# Editing a nanobody against a PBCV-specific basic adaptor domain

The target is a PBCV-specific basic adaptor domain-containing protein, or possibly one domain of it.

Target sequence: MGQRIGKEKIDREEGYLYFVGKDGYVWAAPMKHKTGGRKKKVGNEKIMKERGYMYYLDKGGYVAKAKMKNA

Starting nanobody, 122 residues: QVQLVETGGGLVQPGGSLRLSCTASGYSIIDYDMNWVRQAPGKGLEWLSGIKPGSGRTYYVDSVKGRFTISRDNAKNTLYLQMNSLQPDDTAVYFCARIFFFGDGSASIAYWGQGTQVTVSS

The predicted pose of the binder on its target:
């Protein structure tokens, strides 16, 4: 689907939503049902984002990117 | 654990219709922005439509306005995409996803499903 570009493995924790933040690091944000959870930066790898790409944490826990058609 | 499962894809003739479903588990779709995106063979990802949490305000890319309708059934925790007047250019794998869009021309996908194949061919 996309291309894996990250070298850091990030393990998901139940109740958190994982995404590549504006700053290029992976963040975890608590879902609404998660009691006591706070948004936290969980990655130490800074992804240098490119215009026209979507970024995500793949199923293996690594950052990947996919080109956007309508960037 | 969050899981999104897309269903409802298939083969249709030009001018036909399909309704895609995306059932969420471990995650309540009414609480978050939800989106449909697609990827045609060899192409990049295309954002199609989104629905806001709560009141459910909807948004569409121009190419699908008037043909596609996003909706949800909160009791079933299911997101829908009604697709009418399908054409060969709509052939793609369709995904439901939670996406953050940034002002720098990039985006981040927080969760998405496995996708469902839609093929429009005579």
């Amino acid at each position: 689907m996309g291309q894996r570009i990250g070298k850091e493995k990030i393990d998901r924790e139940e109740g958190y939503l994982y995404f590549v933040g504006k700053d290029g690091y992976v963040w975890a944000a608590p879902m609404k049902h998660k009691t006591g959870g706070r948004k936290k930066k969980v990655g130490n790898e800074k992804i240098m984002k490119e215009r026209g790409y979507m970024y995500y944490l793949d199923k293996g826990g690594y950052v990947a990117k996919a080109k956007m058609k309508n960037a | 654990q969050v899981q999104l499962v897309e269903t409802g894809g298939g083969l249709v003739q030009p001018g036909g219709s399909l309704r895609l479903s995306c059932t969420a588990s471990g995650y309540s779709i009414i609480d978050y922005d939800m989106n449909w995106v697609r990827q045609a063979p060899g192409k990049g990802l295309e954002w199609l439509s989104g629905i806001k949490p709560g009141s459910g305000r909807t948004y569409y890319v121009d190419s699908v306005k008037g043909r596609f309708t996003i909706s949800r059934d909160n009791a079933k925790n299911t997101l829908y995409l009604q697709m009418n007047s399908l054409q060969p250019d709509d052939t793609a794998v369709y995904f439901c996803a939670r996406i953050f869009f940034f002002g720098d021309g990039s985006a981040s996908i927080a969760y998405w499903g496995q996708g469902t194949q839609v093929t429009v061919s005579s």

Residues are numbered sequentially along each chain, without an antibody scheme. Target residues are always marked as such, and all others belong to the binder. The structures and binding effects here are model predictions, so experiments might show something different.

## The site

In the starting complex, the binder's CDR3 loop runs alongside a target strand. Ala107 and Ile109 pair with it through backbone hydrogen bonds, the first to target Tyr53 and Tyr55 and the second to target Tyr55, while Gly105 bonds to the adjoining target Gly52. The target offers nonpolar surface at Leu17, Phe19, Met54 and Tyr56, and positive charge at Lys32, Lys49 and Lys69. CDR1 and the framework around Leu45 also make contact.

Each round edits the incumbent, meaning the best design so far, and is judged against it.

## Round 1: Phe102 to Trp and Ser106 to Arg

The variant with Phe102 to Trp and Ser106 to Arg shows poorer predicted binding. Phe102 originally rests on target Gly21 and Lys22, while Ser106 hydrogen-bonds to target Lys49 and touches target Tyr55. The variant cannot be placed reliably, so its contacts are unknown. An arginine near a lysine could be repelled, but the larger ring may also contribute. The starting design stays.

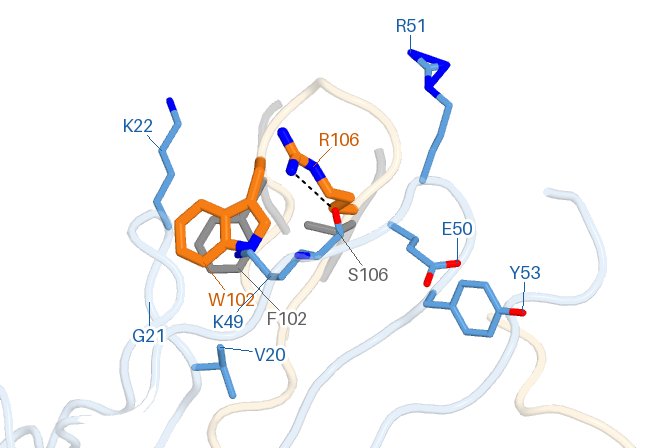
Phe102 to Trp and Ser106 to Arg near target Gly21, Lys22 and Lys49, with old side chains gray, new ones orange and target residues blue. Throughout, dashed lines are the polar contacts of just the one model drawn; the description keeps to bonds found in a majority of the models.

## Round 2: Phe101 to Leu and Ala110 to Val

With Phe101 to Leu and Ala110 to Val, computed binding comes out about equal to the incumbent's. Neither residue at 101 holds a steady contact. Ala110 only grazes target Arg12 and Tyr18, whereas valine packs against target Leu17. That gain may be offset by losses elsewhere, including the Gly105 backbone bond and the salt bridge from Asp104 to target Lys49. Neither edit is kept.

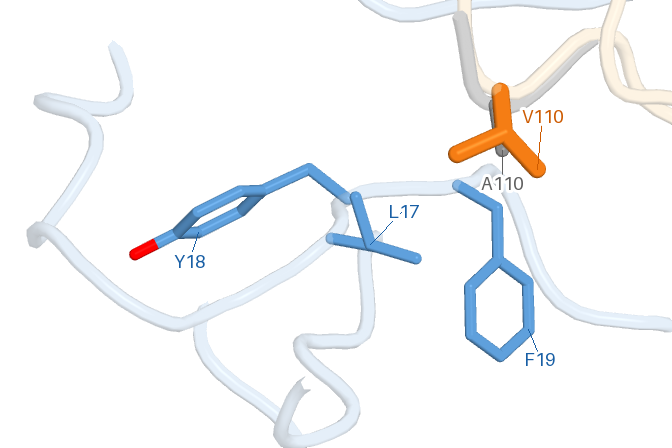
Ala110 to Val beside target Leu17, Tyr18 and Phe19.

## Round 3: Ile99 to Leu and Phe100 to Ile

With Ile99 to Leu and Phe100 to Ile in place, the modelled binder appears to outbind the incumbent. Leu99 sits against target Met54 as isoleucine did, while Ile100 only brushes target Phe19, where the ring had packed.

The pose shifts, bringing framework Val37 onto target Met54, Lys43 onto target Met1, and Leu45 into a backbone bond with target Gly2. Some packing on target Met31, Lys32 and Ala66 is lost. The edited residues' own contacts do not explain the gain, which may come from how the whole binder settles. Both edits are carried forward.

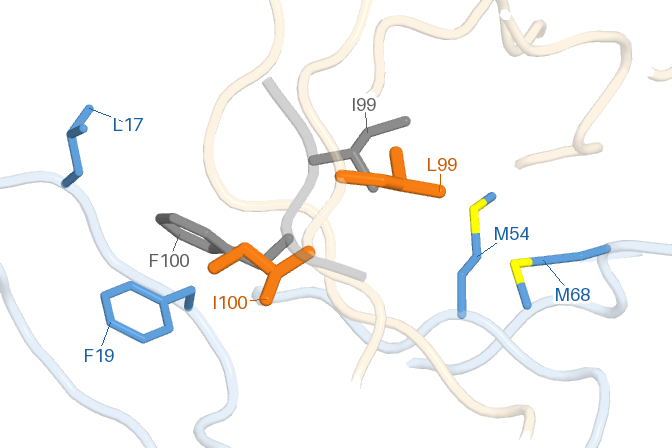
Ile99 to Leu and Phe100 to Ile with target Leu17, Phe19, Met54 and Met68.

## Round 4: Gly105 to Tyr and Ser108 to Ile

Applied to this binder, Gly105 to Tyr with Ser108 to Ile is predicted to be highly detrimental. In the incumbent, Gly105 bonds to target Gly52, and the Ser108 hydroxyl bonds to the backbone of target Val20 and Tyr55. No dependable pose emerges for the variant. Isoleucine has no hydroxyl to offer, and tyrosine may resist a turn that glycine takes easily. Both edits are dropped.

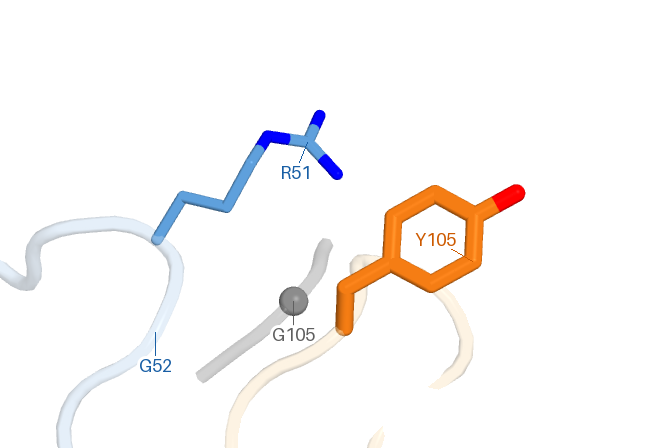
Gly105 to Tyr near target Arg51 and Gly52, with the variant laid onto the incumbent's pose.

## Round 5: Phe101 to Ser and Ile109 to Asp

The variant with Phe101 to Ser and Ile109 to Asp shows far poorer predicted binding. In the incumbent, Phe101 lies against target Met68, and Ile109 covers target Met54 and Tyr56.

The variant docks differently. Ser101 scarcely reaches target Met54, and Asp109 moves to a salt bridge with target Arg12 and a backbone bond with target Tyr18. A charge probably suits the original nonpolar patch badly, and a new salt bridge need not mean a better interface. The incumbent stands.

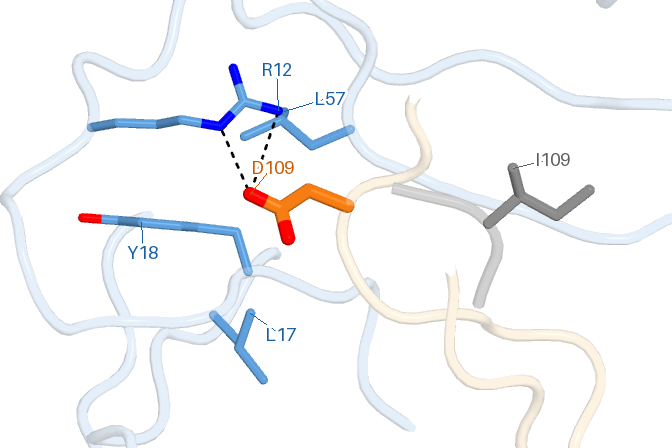
Ile109 to Asp with target Arg12, Leu17, Tyr18 and Leu57, with the old binder laid onto the new pose.

## Round 6: Ser55 to Gly and Phe101 to Ile

With Ser55 to Gly and Phe101 to Ile, modelled binding comes out about level with the incumbent's. Binder position 55, in CDR2, has no lasting contact either way. Ile101 trades the ring's packing on target Met68 for light touches on target Met68 and Asn70, which suggests that an aromatic ring is dispensable in this design. Neither edit is adopted.

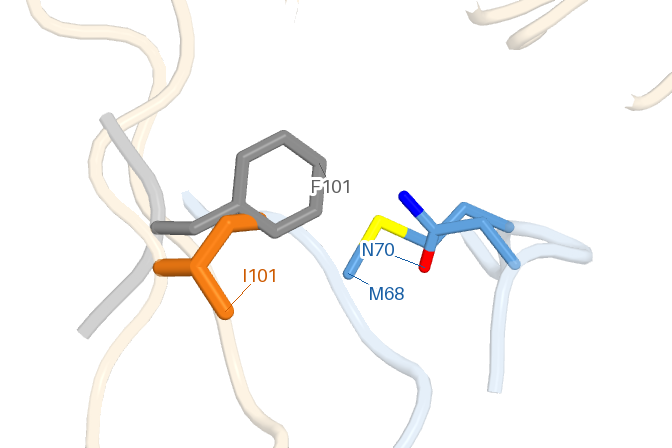
Phe101 to Ile near target Met68 and Asn70.

## Round 7: Ala107 to Met and Ser108 to Val

With Ala107 to Met and Ser108 to Val in place, the binder is expected to fall far short of the incumbent. Ala107 pairs with the target strand and tucks its methyl against target Met54 and Met68. The variant's placement is uncertain. Methionine may crowd that spot, while valine cannot make the side-chain hydrogen bonds of Ser108. The pair is discarded.

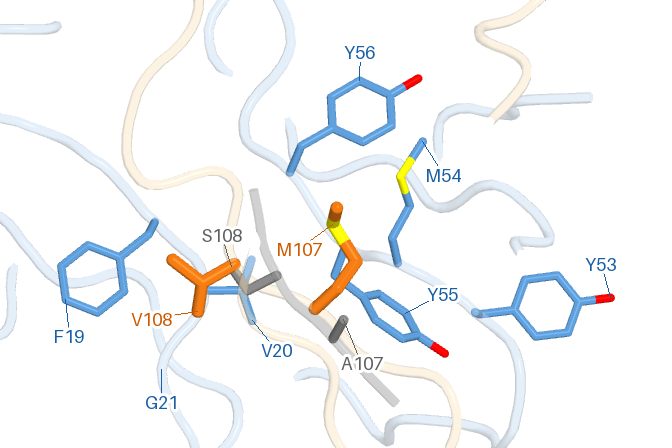
Ala107 to Met and Ser108 to Val laid onto the incumbent's pose, near target Val20, Tyr53, Met54 and Tyr55.

## Round 8: Phe102 to Asp and Gly105 to Asn

Together, Phe102 to Asp and Gly105 to Asn are predicted to harm binding severely. Phe102 had packed against target Gly21, Lys22 and Lys49, and Gly105 had bonded to target Gly52. The variant yields no trustworthy pose. Aspartate might seem a natural partner for lysines, but their long hydrocarbon stems also make good surface for a ring. Losing that packing or the glycine's flexibility could explain the result, and neither edit stays.

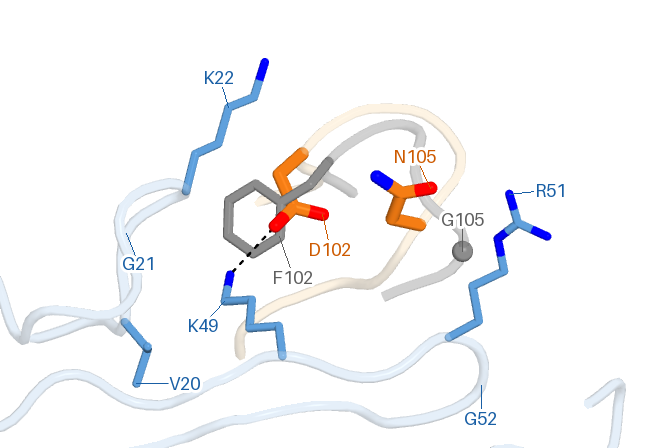
Phe102 to Asp and Gly105 to Asn near target Gly21, Lys22, Lys49 and Gly52.

## Round 9: Asp104 to Ala and Ile109 to Leu

The variant with Asp104 to Ala and Ile109 to Leu shows much poorer computed binding. Alanine gives up only glancing contacts with target Lys49 and Arg51. Leu109 keeps the isoleucine's partners and adds target Met1. However, the pose shifts, undoing the framework contacts gained in round 3 while Asp31 engages target Lys32. The local contacts do not account for so large a drop. The incumbent remains.

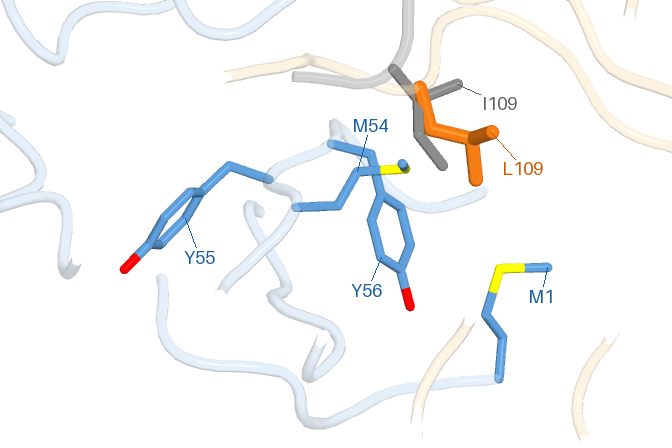
Ile109 to Leu among target Met1, Met54, Tyr55 and Tyr56.

## Round 10: Ala107 to Leu and Ser108 to Met

With Ala107 to Leu and Ser108 to Met, predicted binding comes out far weaker than the incumbent's. Two small residues bonded to the target's backbone become large and nonpolar, and the model finds no convincing arrangement. Backbone pairing needs a close approach, which the added bulk plausibly prevents, and the serine hydroxyl is again missing. Both edits are set aside.

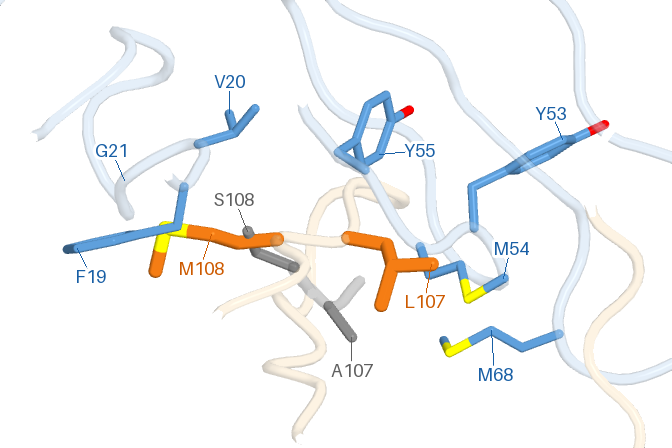
Ala107 to Leu and Ser108 to Met laid onto the incumbent's pose, near target Val20, Met54, Tyr55 and Met68.

## Round 11: Phe101 to Val and Asp104 to Glu

With Phe101 to Val and Asp104 to Glu in place, the modelled binder appears to underperform the incumbent by a wide margin. Valine loses the packing on target Met68, and glutamate finds no steady partner despite keeping the charge. In the shifted pose, Trp112 gains target Tyr56, but Lys43, Trp47 and Ala107 each lose contact with a target methionine. Poorer coverage of those methionines may be the cost. Neither edit is retained.

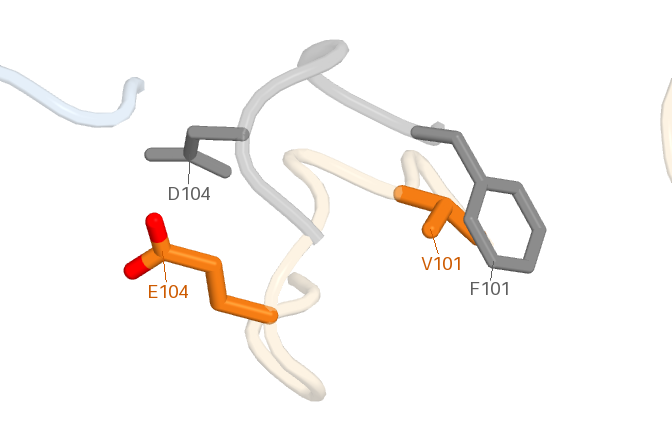
Phe101 to Val and Asp104 to Glu, with the old binder laid onto the new pose and no target residue close enough to draw.

## Round 12: Ala107 to Ile and Ser108 to Leu

Applied to the incumbent, Ala107 to Ile with Ser108 to Leu is predicted to be strongly detrimental. The original pair bonds to the backbone of target Val20, Tyr53 and Tyr55, whereas the variant has no well-defined pose. As in rounds 7 and 10, nonpolar bulk seems unsuited to this segment, though the two positions cannot be judged separately. The incumbent holds.

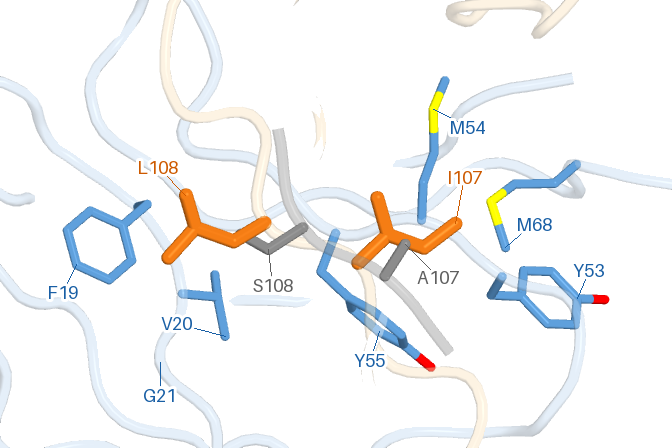
Ala107 to Ile and Ser108 to Leu laid onto the incumbent's pose, near target Val20, Tyr53, Met54 and Tyr55.

## Round 13: Phe102 to Trp and Ile109 to Phe

The variant with Phe102 to Trp and Ile109 to Phe shows poorer modelled binding. Trp102 keeps target Gly21 and Lys22 but exchanges target Lys49 for target Phe19. Phe109 retains the isoleucine's contacts and reaches target Met1. As in round 9, the binder shifts, gaining CDR1 contacts and losing the framework contacts from round 3. Side-chain shape at 109 may therefore influence how the whole domain sits. The edits are dropped.

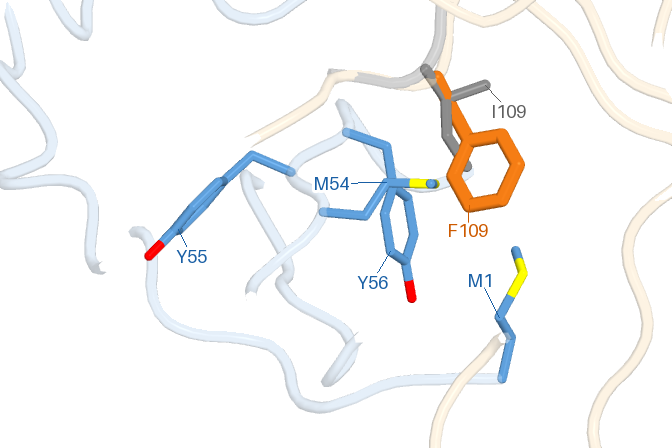
Ile109 to Phe among target Met1, Met54, Tyr55 and Tyr56.

## Round 14: Pro53 to Gly and Ala107 to Gly

With Pro53 to Gly and Ala107 to Gly, computed binding comes out stronger than the incumbent's. Binder position 53, in CDR2, has no steady contact before or after. Gly107 gives up the methyl's packing on target Met54 and Met68 but keeps its backbone bonds to target Tyr53 and Tyr55.

The pose shifts, and the framework contacts from round 3 give way to Leu45 packing against target Ala66 and Met68 and bonding to the backbone of target Lys67. Those earlier contacts are evidently replaceable. Removing the methyl may let the chains fit more comfortably, although an indirect effect from CDR2 is also possible. Both edits enter the new incumbent.

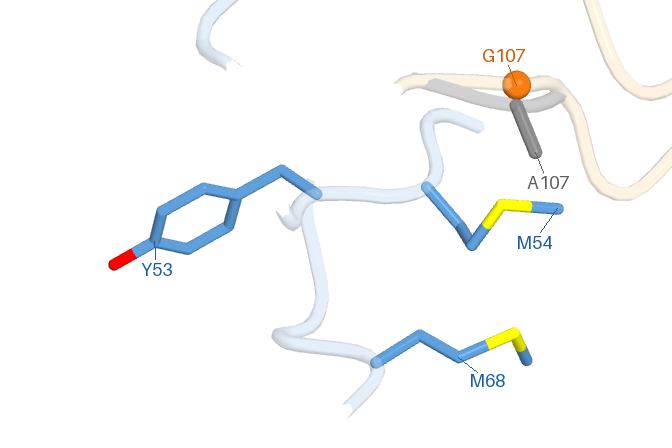
Ala107 to Gly beside target Tyr53, Met54 and Met68.

## Round 15: Ile29 to Phe and Gly107 to Ala

With Ile29 to Phe and Gly107 to Ala in place, the binder is expected to trail the incumbent badly. Position 29, in CDR1, has no stable target contact in either form. Ala107 keeps the strand pairing and touches target Met68, but Leu45 loses that methionine, Phe101 loses target Met54, and Trp47 loses its bond to target Asn70. The methyl may displace more useful contacts, though Phe29 could also disturb the binder internally. Neither edit is kept.

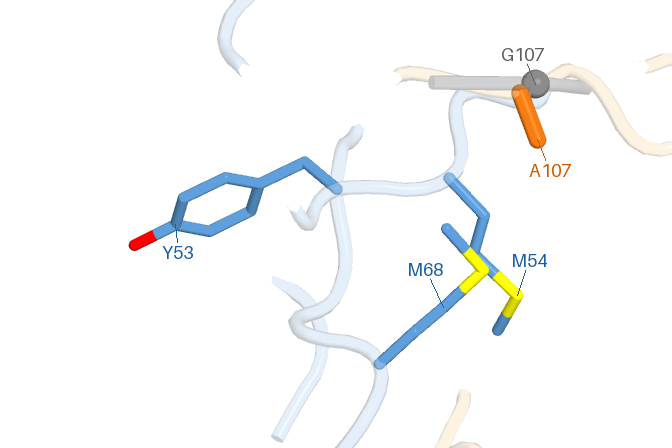
Gly107 to Ala beside target Tyr53, Met54 and Met68.

## Round 16: Gly26 to Ala and Asp104 to Tyr

In this binder, Gly26 to Ala with Asp104 to Tyr is predicted to be roughly neutral. In CDR1, Gly26 only skims target Met31, while alanine packs against target Leu17 and Met31 and makes a backbone bond to target Lys32. Tyr104 surrenders a salt bridge with target Lys49 for faint contact with target Arg51 and Gly52. Gains and losses may cancel, and the incumbent is unchanged.

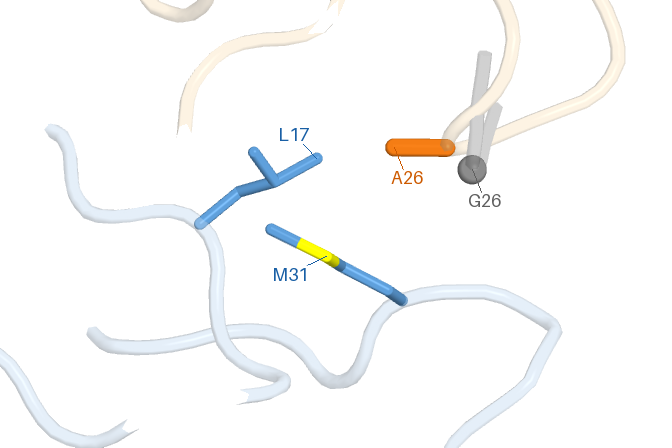
Gly26 to Ala near target Leu17 and Met31, with the old binder laid onto the new pose.

## Round 17: Phe101 to Thr and Gly107 to Ala

The variant with Phe101 to Thr and Gly107 to Ala shows far poorer predicted binding. Phe101 spans target Met54 and Met68 in the incumbent, and the smaller, more polar threonine holds neither. Ala107 merely grazes target Met54 and no longer makes the strand's backbone bonds. Both packing and pairing suffer, so either edit could be responsible, and both are discarded.

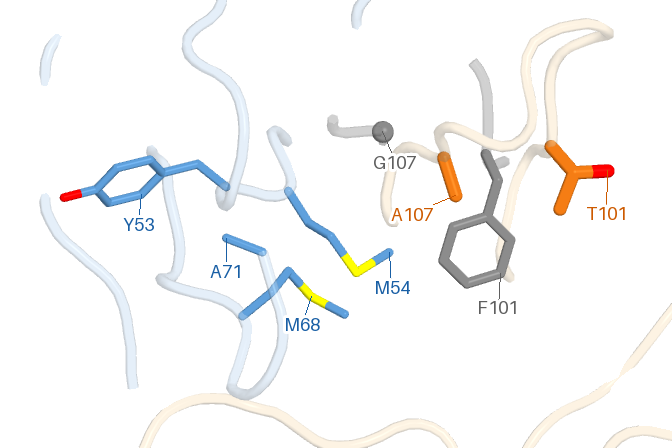
Phe101 to Thr and Gly107 to Ala with target Tyr53, Met54, Met68 and Ala71.

## Round 18: Phe102 to Trp and Gly107 to Arg

With Phe102 to Trp and Gly107 to Arg, modelled binding comes out much weaker than the incumbent's. Trp102 gains target Phe19 but loses target Lys49 and a hydrogen bond to target Lys22. Arg107 preserves the strand pairing and lies across target Met54 and Met68, which lose their contacts with Phe101 and Leu45 respectively. As in round 15, a side chain at 107 seems to compete with other binder residues for the methionines. The incumbent stays.

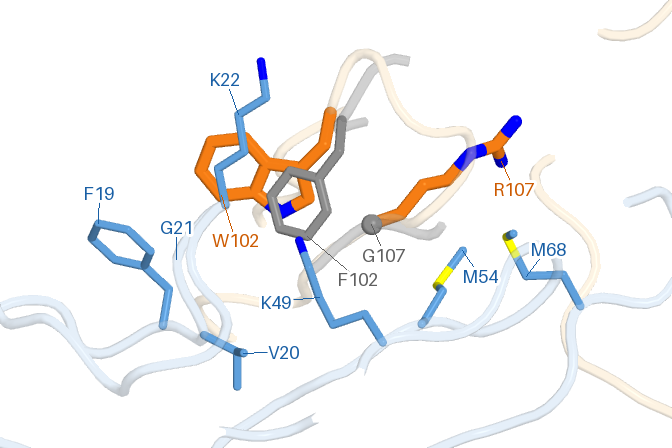
Phe102 to Trp and Gly107 to Arg with target Phe19, Lys22, Lys49, Met54 and Met68.

## Round 19: Ile29 to Val and Phe101 to Val

With Ile29 to Val and Phe101 to Val in place, the modelled binder appears to fall far behind the incumbent. Position 29 again has no steady contact. Val101 loses the packing on target Met54 and Met68, and the backbone of neighbouring Phe102 loses its bond to target Lys22. Valine is probably too short for this surface, although an effect from position 29 cannot be excluded. Neither edit is adopted.

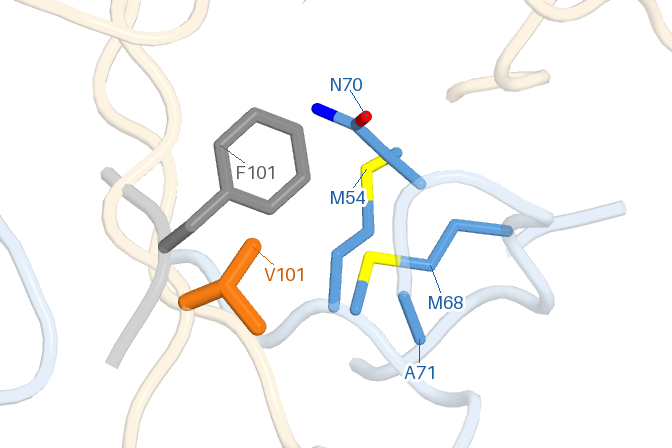
Phe101 to Val near target Met54, Met68, Asn70 and Ala71.

## The final design

The best design is the one from round 14, carrying Pro53 to Gly, Ile99 to Leu, Phe100 to Ile and Ala107 to Gly. It is predicted to bind far better than the starting nanobody, and its interface is modelled with confidence.

Final sequence: QVQLVETGGGLVQPGGSLRLSCTASGYSIIDYDMNWVRQAPGKGLEWLSGIKGGSGRTYYVDSVKGRFTISRDNAKNTLYLQMNSLQPDDTAVYFCARLIFFGDGSGSIAYWGQGTQVTVSS

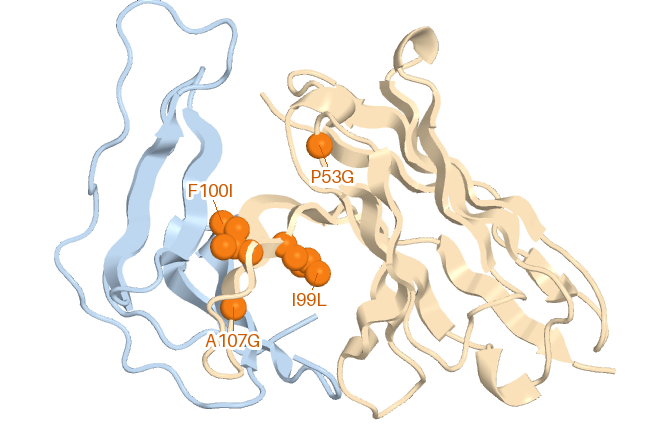
The whole final complex, with the target pale blue, the binder pale orange and the side chains that differ from the start as orange spheres.

## What this target wants from a binder

The predictions favor a CDR3 that pairs its backbone with target Gly52, Tyr53 and Tyr55 and stays slim along the way. That means glycine at 105 and 107, and at 108 a serine whose hydroxyl reaches the target's backbone. Every variant that enlarges one of these residues has much weaker computed binding. Since all edits come in pairs, however, preferences at single positions remain inferences.

Around this segment, the predictions favor nonpolar side chains of particular shapes. Leu99 meets target Met54, Ile100 meets target Phe19, and Ile109 covers target Met54 and Tyr56, where variants bearing leucine, phenylalanine or aspartate all fare worse. Phe101 spans target Met54 and Met68. Leucine and isoleucine are tolerated there in earlier designs, but variants with serine, threonine or valine are not. Beside target Lys22 and Lys49, Phe102 is preferred to tryptophan or aspartate.

Framework Leu45 and Trp112 extend the nonpolar packing, and Asp31 and Asp104 pair with target lysines, although the Asp104 salt bridge can be lost without a net predicted penalty. The changes to avoid are bulk along the paired strand, small residues at 101, and charge in place of nonpolar packing, even on a target this rich in lysine.